Engineer: The starting design is a 91-residue minibinder against the zinc-binding region of a cytidine/deoxycytidylate deaminase.

Target: MKKTKNNFIEISIKVAEGNVLKNLGGPFGAVVVKNGKVIAAAGNSVTKKNDPTAHAEIEAIRKAAKKLKTFDLSSCEIYSSCKPCPMCLSAIYWANIKKIYYAANSKAAARAGFRDDFIYKEFAKPAEKRKIKEAQQNAPSKNNPFKLWKKSQQKVKY

Starting design: HHDDDENLSPEENVRLLTESLDLEIQLGRLIQRIRRAGLDSPEGQALIARANELIARYDDANFALLYGYEGARAESEENMAEARALLAAVQ

Computed backbone of the complex, before any changes:
Amino acid sequence: MKKTKNNFIEISIKVAEGNVLKNLGGPFGAVVVKNGKVIAAAGNSVTKKNDPTAHAEIEAIRKAAKKLKTFDLSSCEIYSSCKPCPMCLSAIYWANIKKIYYAANSKAAARAGFRDDFIYKEFAKPAEKRKIKEAQQNAPSKNNPFKLWKKSQQKVKY
Amino acid sequence: HHDDDENLSPEENVRLLTESLDLEIQLGRLIQRIRRAGLDSPEGQALIARANELIARYDDANFALLYGYEGARAESEENMAEARALLAAVQ
């Protein structure tokens, strides 16, 4: 059966191709869709922007949120040219996006030099065994932003 | 009347965006062909500059269609016509 929205994955792939041709970053594209319409599309701009977080999905989420004037994208779907990496998957959860579609799998990205499996392996380790060391430090500060947040009458919960 | 609806139907939204992206890709390929050929001539550099100008307008105009503001469709169609004219001129 033919669907009127069956092109969204193809659009994400075209964005990825254009991204390479424009020399903006890696071969990735993402599209955010609301009510059958593309409301945002973005490619990877890591190398162009010198921003290690400027993955296609991150850029598309930011564009969609700005254009819809909301941080809640629960009315939206995301279509990615490749399976989202752990950072982008987390961003999709924070955006409240309810559905992810993707074309290429993580093995295809890995063969092109974009591996993310080491991140999942690091997350599975206890914190003290990870390569990036973290330490909690005591700060006997009288400033407590969490108390201010709890008392705030105008806060917008998210 | 109701003909002043600035929002595109979902089908028109997808079609116009797809056409715009295809033209953007062709402009990018043109730039790569000129650079691969080693054309440092004023003519080659002018073509690259014009293609880059159109690509930059595509980013704004393509996403204007997504919000349906007044004139967005006409702006996108004008940008596509300019891209087609450039590509035809260098064929």

How does it sit?

Analyst: Every structure and binding effect here is computed, not measured. The binder's first helix lays Val14, Leu17, Thr18, Leu21 and Ile25 along the target's helical stretch from Asn7 to Leu21. Binder Leu8 and Asn13 hydrogen-bond to target Lys37 and Val38, and Leu66, on the binder's second helix, covers the same target strand. Binder Asp22 forms a salt bridge with target Lys14, as Glu24 and Asp59 do with target Lys22.

Engineer: What does N13Q do?

Analyst: Predicted binding is weaker, so the baseline stays. Binder Asn13, in the first helix, rests against target Lys37 and hydrogen-bonds to the backbone of Val38. Glutamine keeps both interactions and also leans on Val38. Its extra methylene may make the same bond harder to form comfortably.

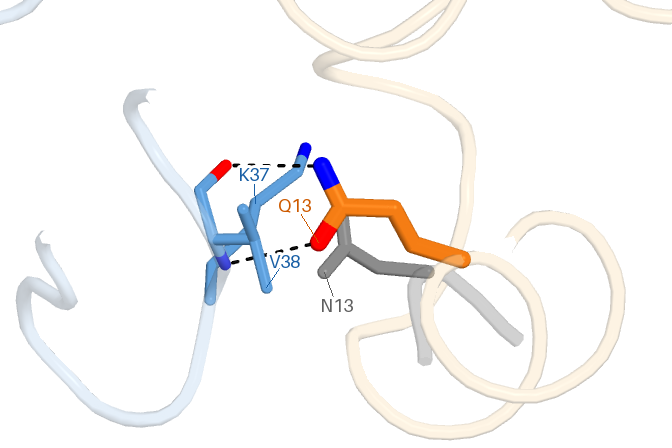
N13Q beside target Lys37 and Val38, with the old side chain gray, the new one orange and target residues blue. Throughout, dashed lines are the polar contacts of just the one model drawn; the text goes by what most predictions agree on, which may be fewer bonds.

Engineer: And L8V/N13I?

Analyst: That variant is predicted to bind far worse and is dropped. It has no reliable placement on the target, so its contacts are unknown. Isoleucine cannot make asparagine's side-chain hydrogen bond to target Val38, while loop residue Leu8 bonds to target Lys37 through backbone atoms that valine also has. That casts suspicion on position 13, but the mutations are not separated.

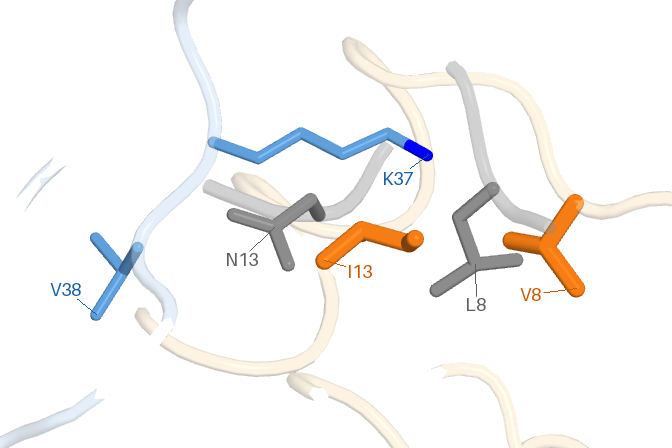
L8V/N13I laid onto the earlier design's pose, with target Lys37 and Val38.

Engineer: How does F63Q/L86F fare?

Analyst: It is predicted to strengthen binding and becomes the baseline. Phe63, in the binder's second helix, has no consistent partner, whereas Gln63 lies against the target's Lys63. A polar amide plausibly suits that lysine-rich patch. Binder position 86, in the third helix, makes no lasting target contact with either residue. Since they change together, neither mutation can take the credit.

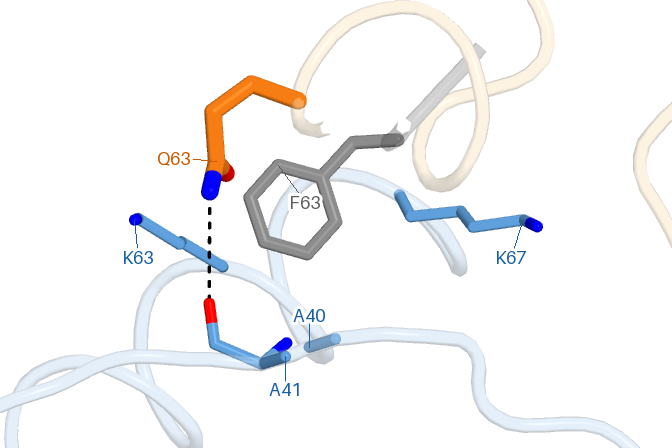
F63Q with target Ala40, Ala41, Lys63 and Lys67.

Engineer: What about N13Q on this baseline?

Analyst: It is predicted to bind worse and is not kept. Both amides touch target Lys37 and Val38 and bond to the Val38 backbone. Elsewhere, though, binder Pro10 loses target Lys37, and binder Leu66 loses Ala40 and Ala41. The longer side chain may shift how the binder sits along the strand.

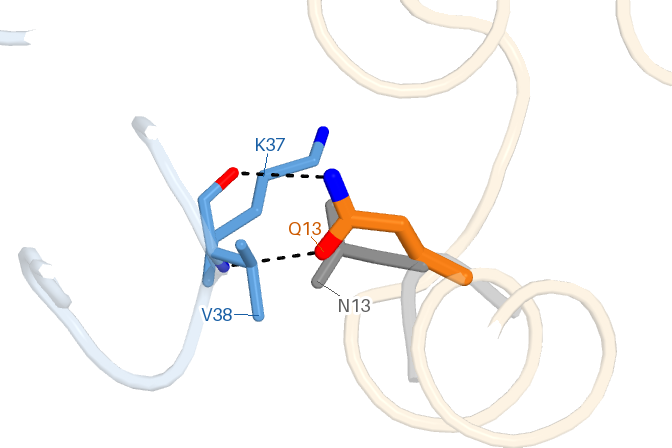
N13Q with target Lys37 and Val38.

Engineer: What comes of N79L?

Analyst: Predicted binding is stronger, and the mutation joins the baseline. Neither residue at this third-helix position holds a target contact, so the interface offers no explanation. Leucine favors helices more than asparagine does and might steady the binder's fold.

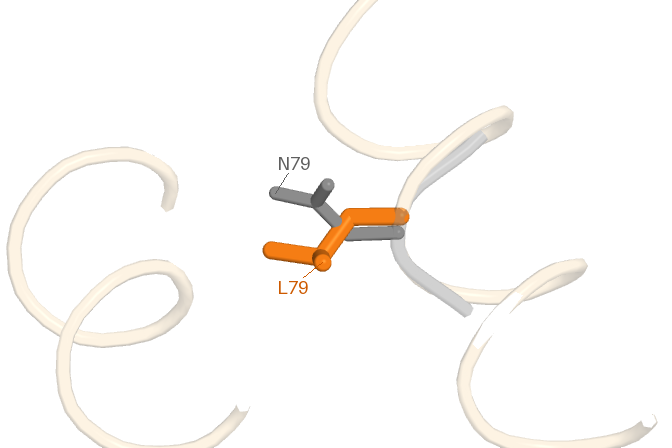
N79L, with no target residue close enough to draw.

Engineer: And D5Q/Y67R?

Analyst: Predicted binding is about the same, so the baseline stands. Asp5, in the binder's opening loop, only grazes target Lys37, and glutamine gives that up. Tyr67, on the second helix, lies against target Lys66 and Lys67. Arginine loses that packing but retains a backbone hydrogen bond to Lys67. The ring may be dispensable, unless the mutations offset each other.

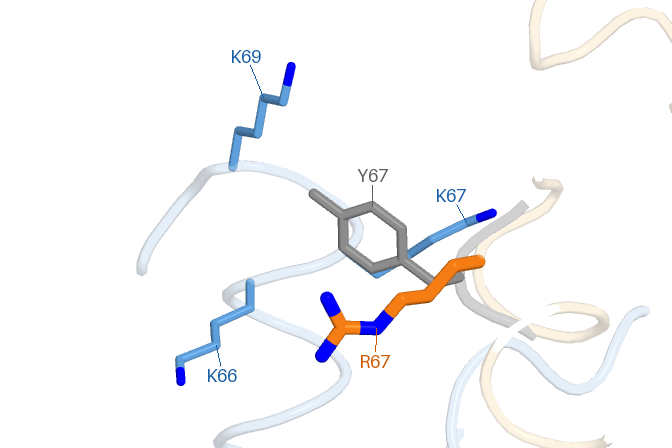
Y67R with target Lys66, Lys67 and Lys69.

Engineer: What happens with D5S/P10I?

Analyst: The pair is predicted to weaken binding and is set aside. Serine loses binder Asp5's faint touch on target Lys37. Ile10 meets target Gly36 and Lys37 just as proline does, but binder Val14 loses target Phe8. Proline may help shape the start of the first helix, though either mutation could be responsible.

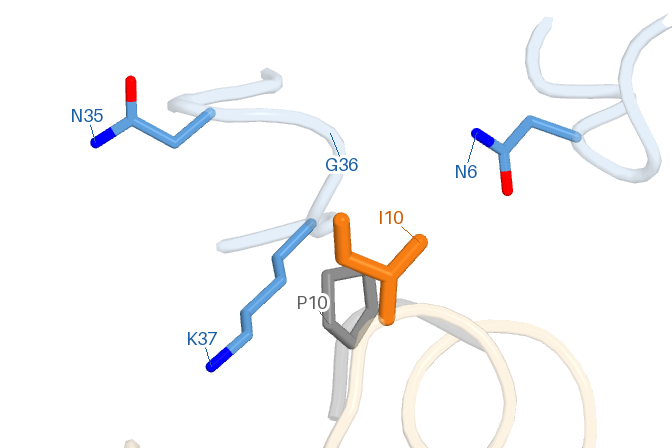
P10I with target Asn6, Asn35, Gly36 and Lys37.

Engineer: How does N13Q do with Leu79 in place?

Analyst: Predicted binding is weaker, and Asn13 stays. Glutamine preserves the bond to target Val38 and adds packing there, while binder Leu66 loses target Ala41. A new local contact can apparently come at a cost farther along the strand.

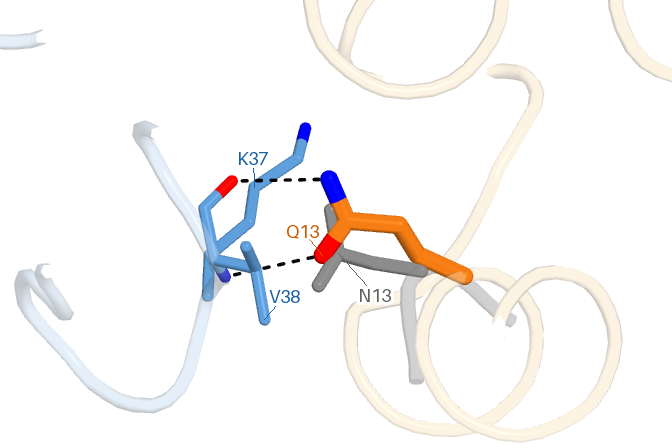
N13Q next to target Lys37 and Val38.

Engineer: What about Y58L?

Analyst: The design is predicted to bind better, so Leu58 is carried forward. Neither residue at this second-helix position engages the target consistently, and binder Glu24 actually loses its packing against target Lys22. The contacts do not account for the gain, which might come from how the binder's own helices fit together.

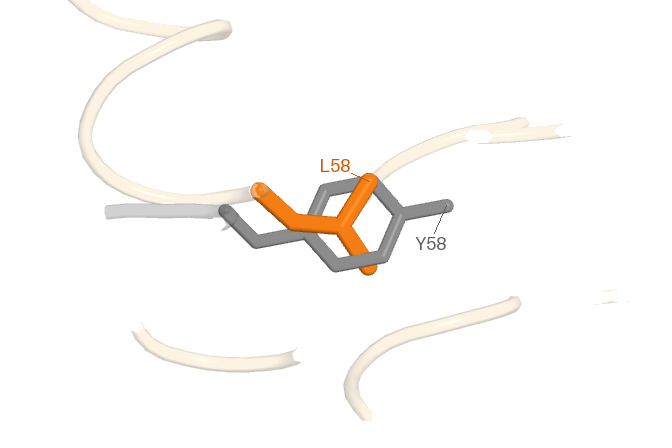
Y58L, with no target residue near enough to show.

Engineer: And N13Q on top of that?

Analyst: It is predicted to weaken binding, leaving the baseline as it is. Glutamine again keeps the bond to target Val38 and leans on that residue, but binder Pro10 loses target Gly36 and Leu66 loses Ala41. This too suggests that the shorter amide seats the binder better.

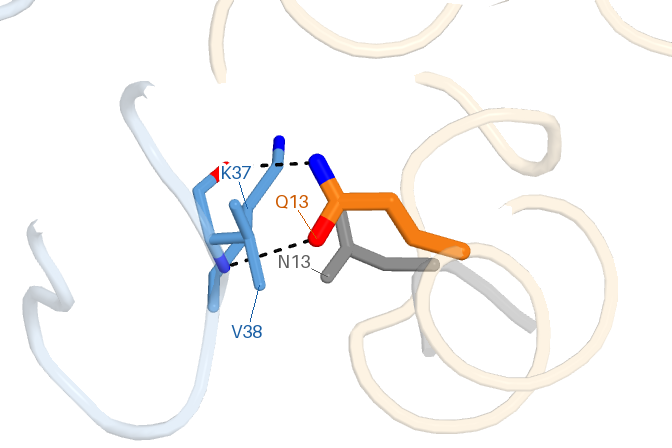
N13Q alongside target Lys37 and Val38.

Engineer: What does N62R do?

Analyst: Predicted binding is essentially unchanged, and it is not adopted. Asn62, on the binder's second helix, has no regular target partner, while arginine brings a positive charge near target Lys22. Binder Glu24 regains its packing on that lysine, and Pro10 loses target Gly36. Any repulsion seems mild or compensated.

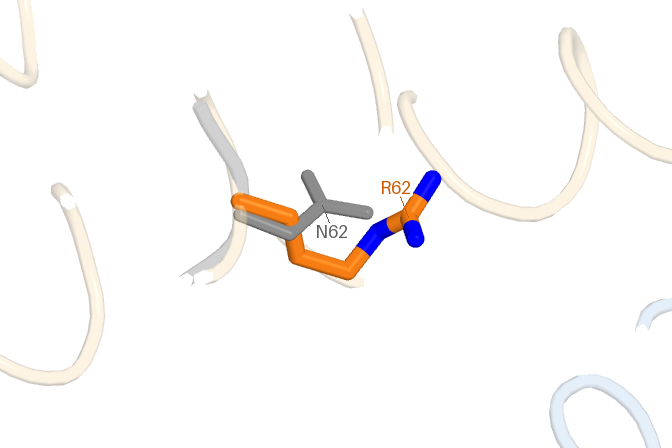
N62R, with no target residue drawn because none is close enough.

Engineer: How about I25K?

Analyst: Predicted binding is far weaker, and the mutation is rejected. Ile25, in the binder's first helix, nestles against target Lys14, Glu17 and Leu21. With lysine, no dependable bound arrangement emerges. Although Glu17 might seem a partner for a positive charge, this spot probably needs a nonpolar group against Leu21 and the hydrocarbon portions of the charged side chains.

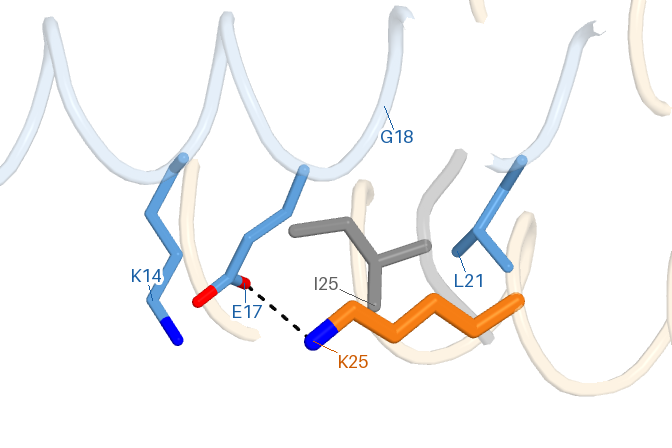
I25K with target Lys14, Glu17, Gly18 and Leu21.

Engineer: And G44A?

Analyst: It is predicted to bind about equally well, so Gly44 remains. Neither residue at this second-helix position keeps contact with the target. Binder Asp5 picks up a backbone hydrogen bond to target Lys37, with no evident benefit.

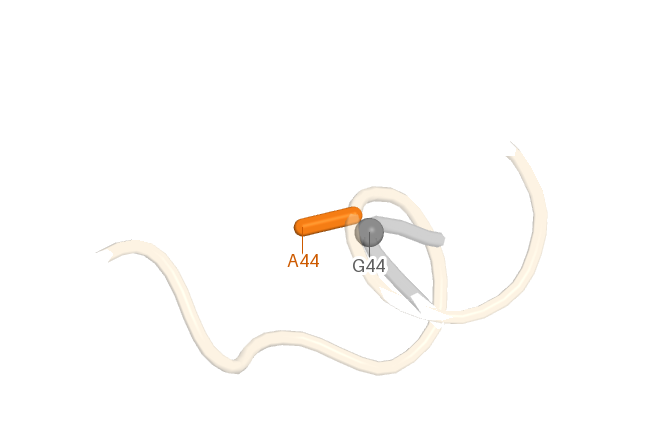
G44A, with no target residue within drawing range.

Engineer: What comes of N13Q/L47A?

Analyst: This variant is predicted to bind worse and is discarded. Binder position 47, in the second helix, has no stable target contact before or after. Gln13 keeps its bond to target Val38 and adds packing there, while binder Leu66 loses Ala41. That resembles N13Q alone, so L47A provides no rescue, and its own effect is unclear.

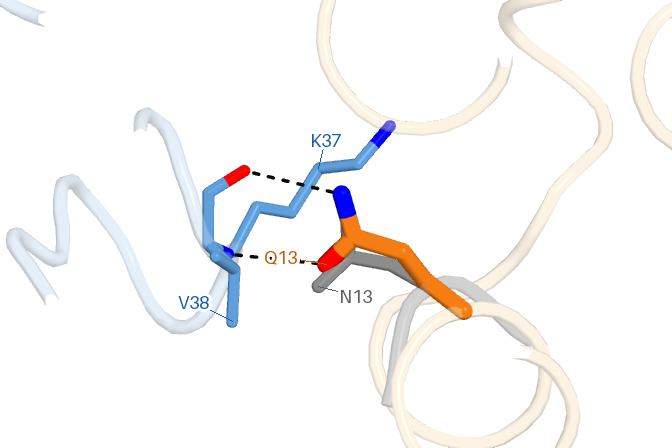
N13Q with target Lys37 and Val38 drawn.

Engineer: What about N7H?

Analyst: Predicted binding hardly changes, and the baseline holds. This position in the binder's opening loop has no persistent target contact as asparagine or histidine, which may be why it tolerates the swap.

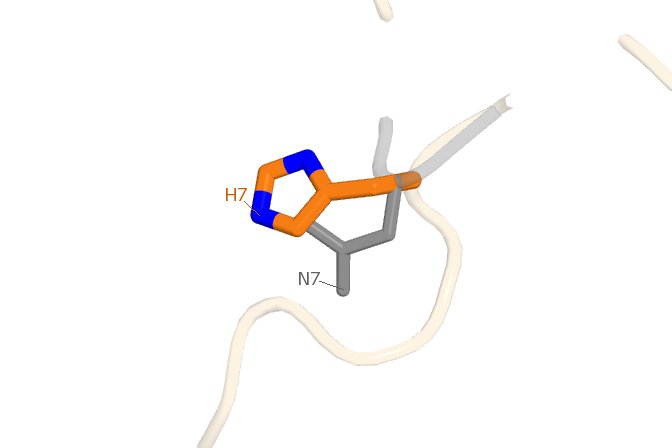
N7H, with no target residue close enough to appear.

Engineer: Which design is best overall?

Analyst: The one carrying Y58L/F63Q/N79L/L86F, which is predicted to bind far better than the start, with a confidently modelled interface. Of those mutations, only Gln63 contacts the target steadily, and here it also hydrogen-bonds to target Lys63.

Final design: HHDDDENLSPEENVRLLTESLDLEIQLGRLIQRIRRAGLDSPEGQALIARANELIARLDDANQALLYGYEGARAESEELMAEARAFLAAVQ

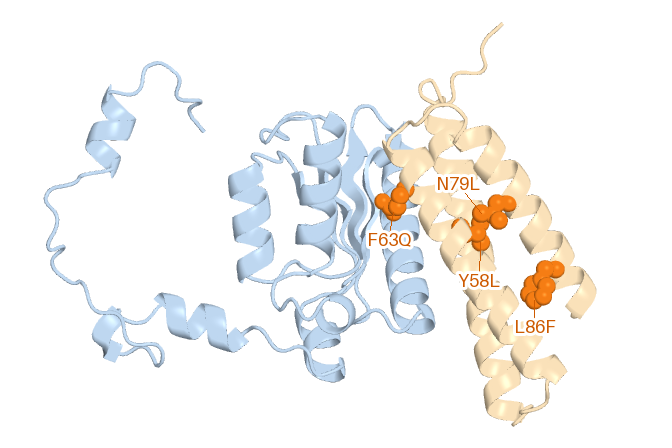
The final complex, with the target pale blue, the binder pale orange and side chains that differ from the start as orange spheres.

Engineer: So what does this target want from a binder?

Analyst: The predictions favor a largely nonpolar face against the target's helix, made of binder Val14, Leu17, Leu21 and Ile25. Along the target's strand, they favor the short amide of Asn13 bonding to the Val38 backbone, with Pro10 and Leu66 on either side. Acidic binder residues 22, 24 and 59 pair with target Lys14 and Lys22, and polar Gln63 meets target Lys63. Many of these contacts are never varied directly, and Gln63 arrives only with Phe86. Away from the interface, leucine is favored at binder positions 58 and 79.

The predictions argue against lysine at binder position 25, glutamine at 13, and the pairs L8V/N13I and D5S/P10I.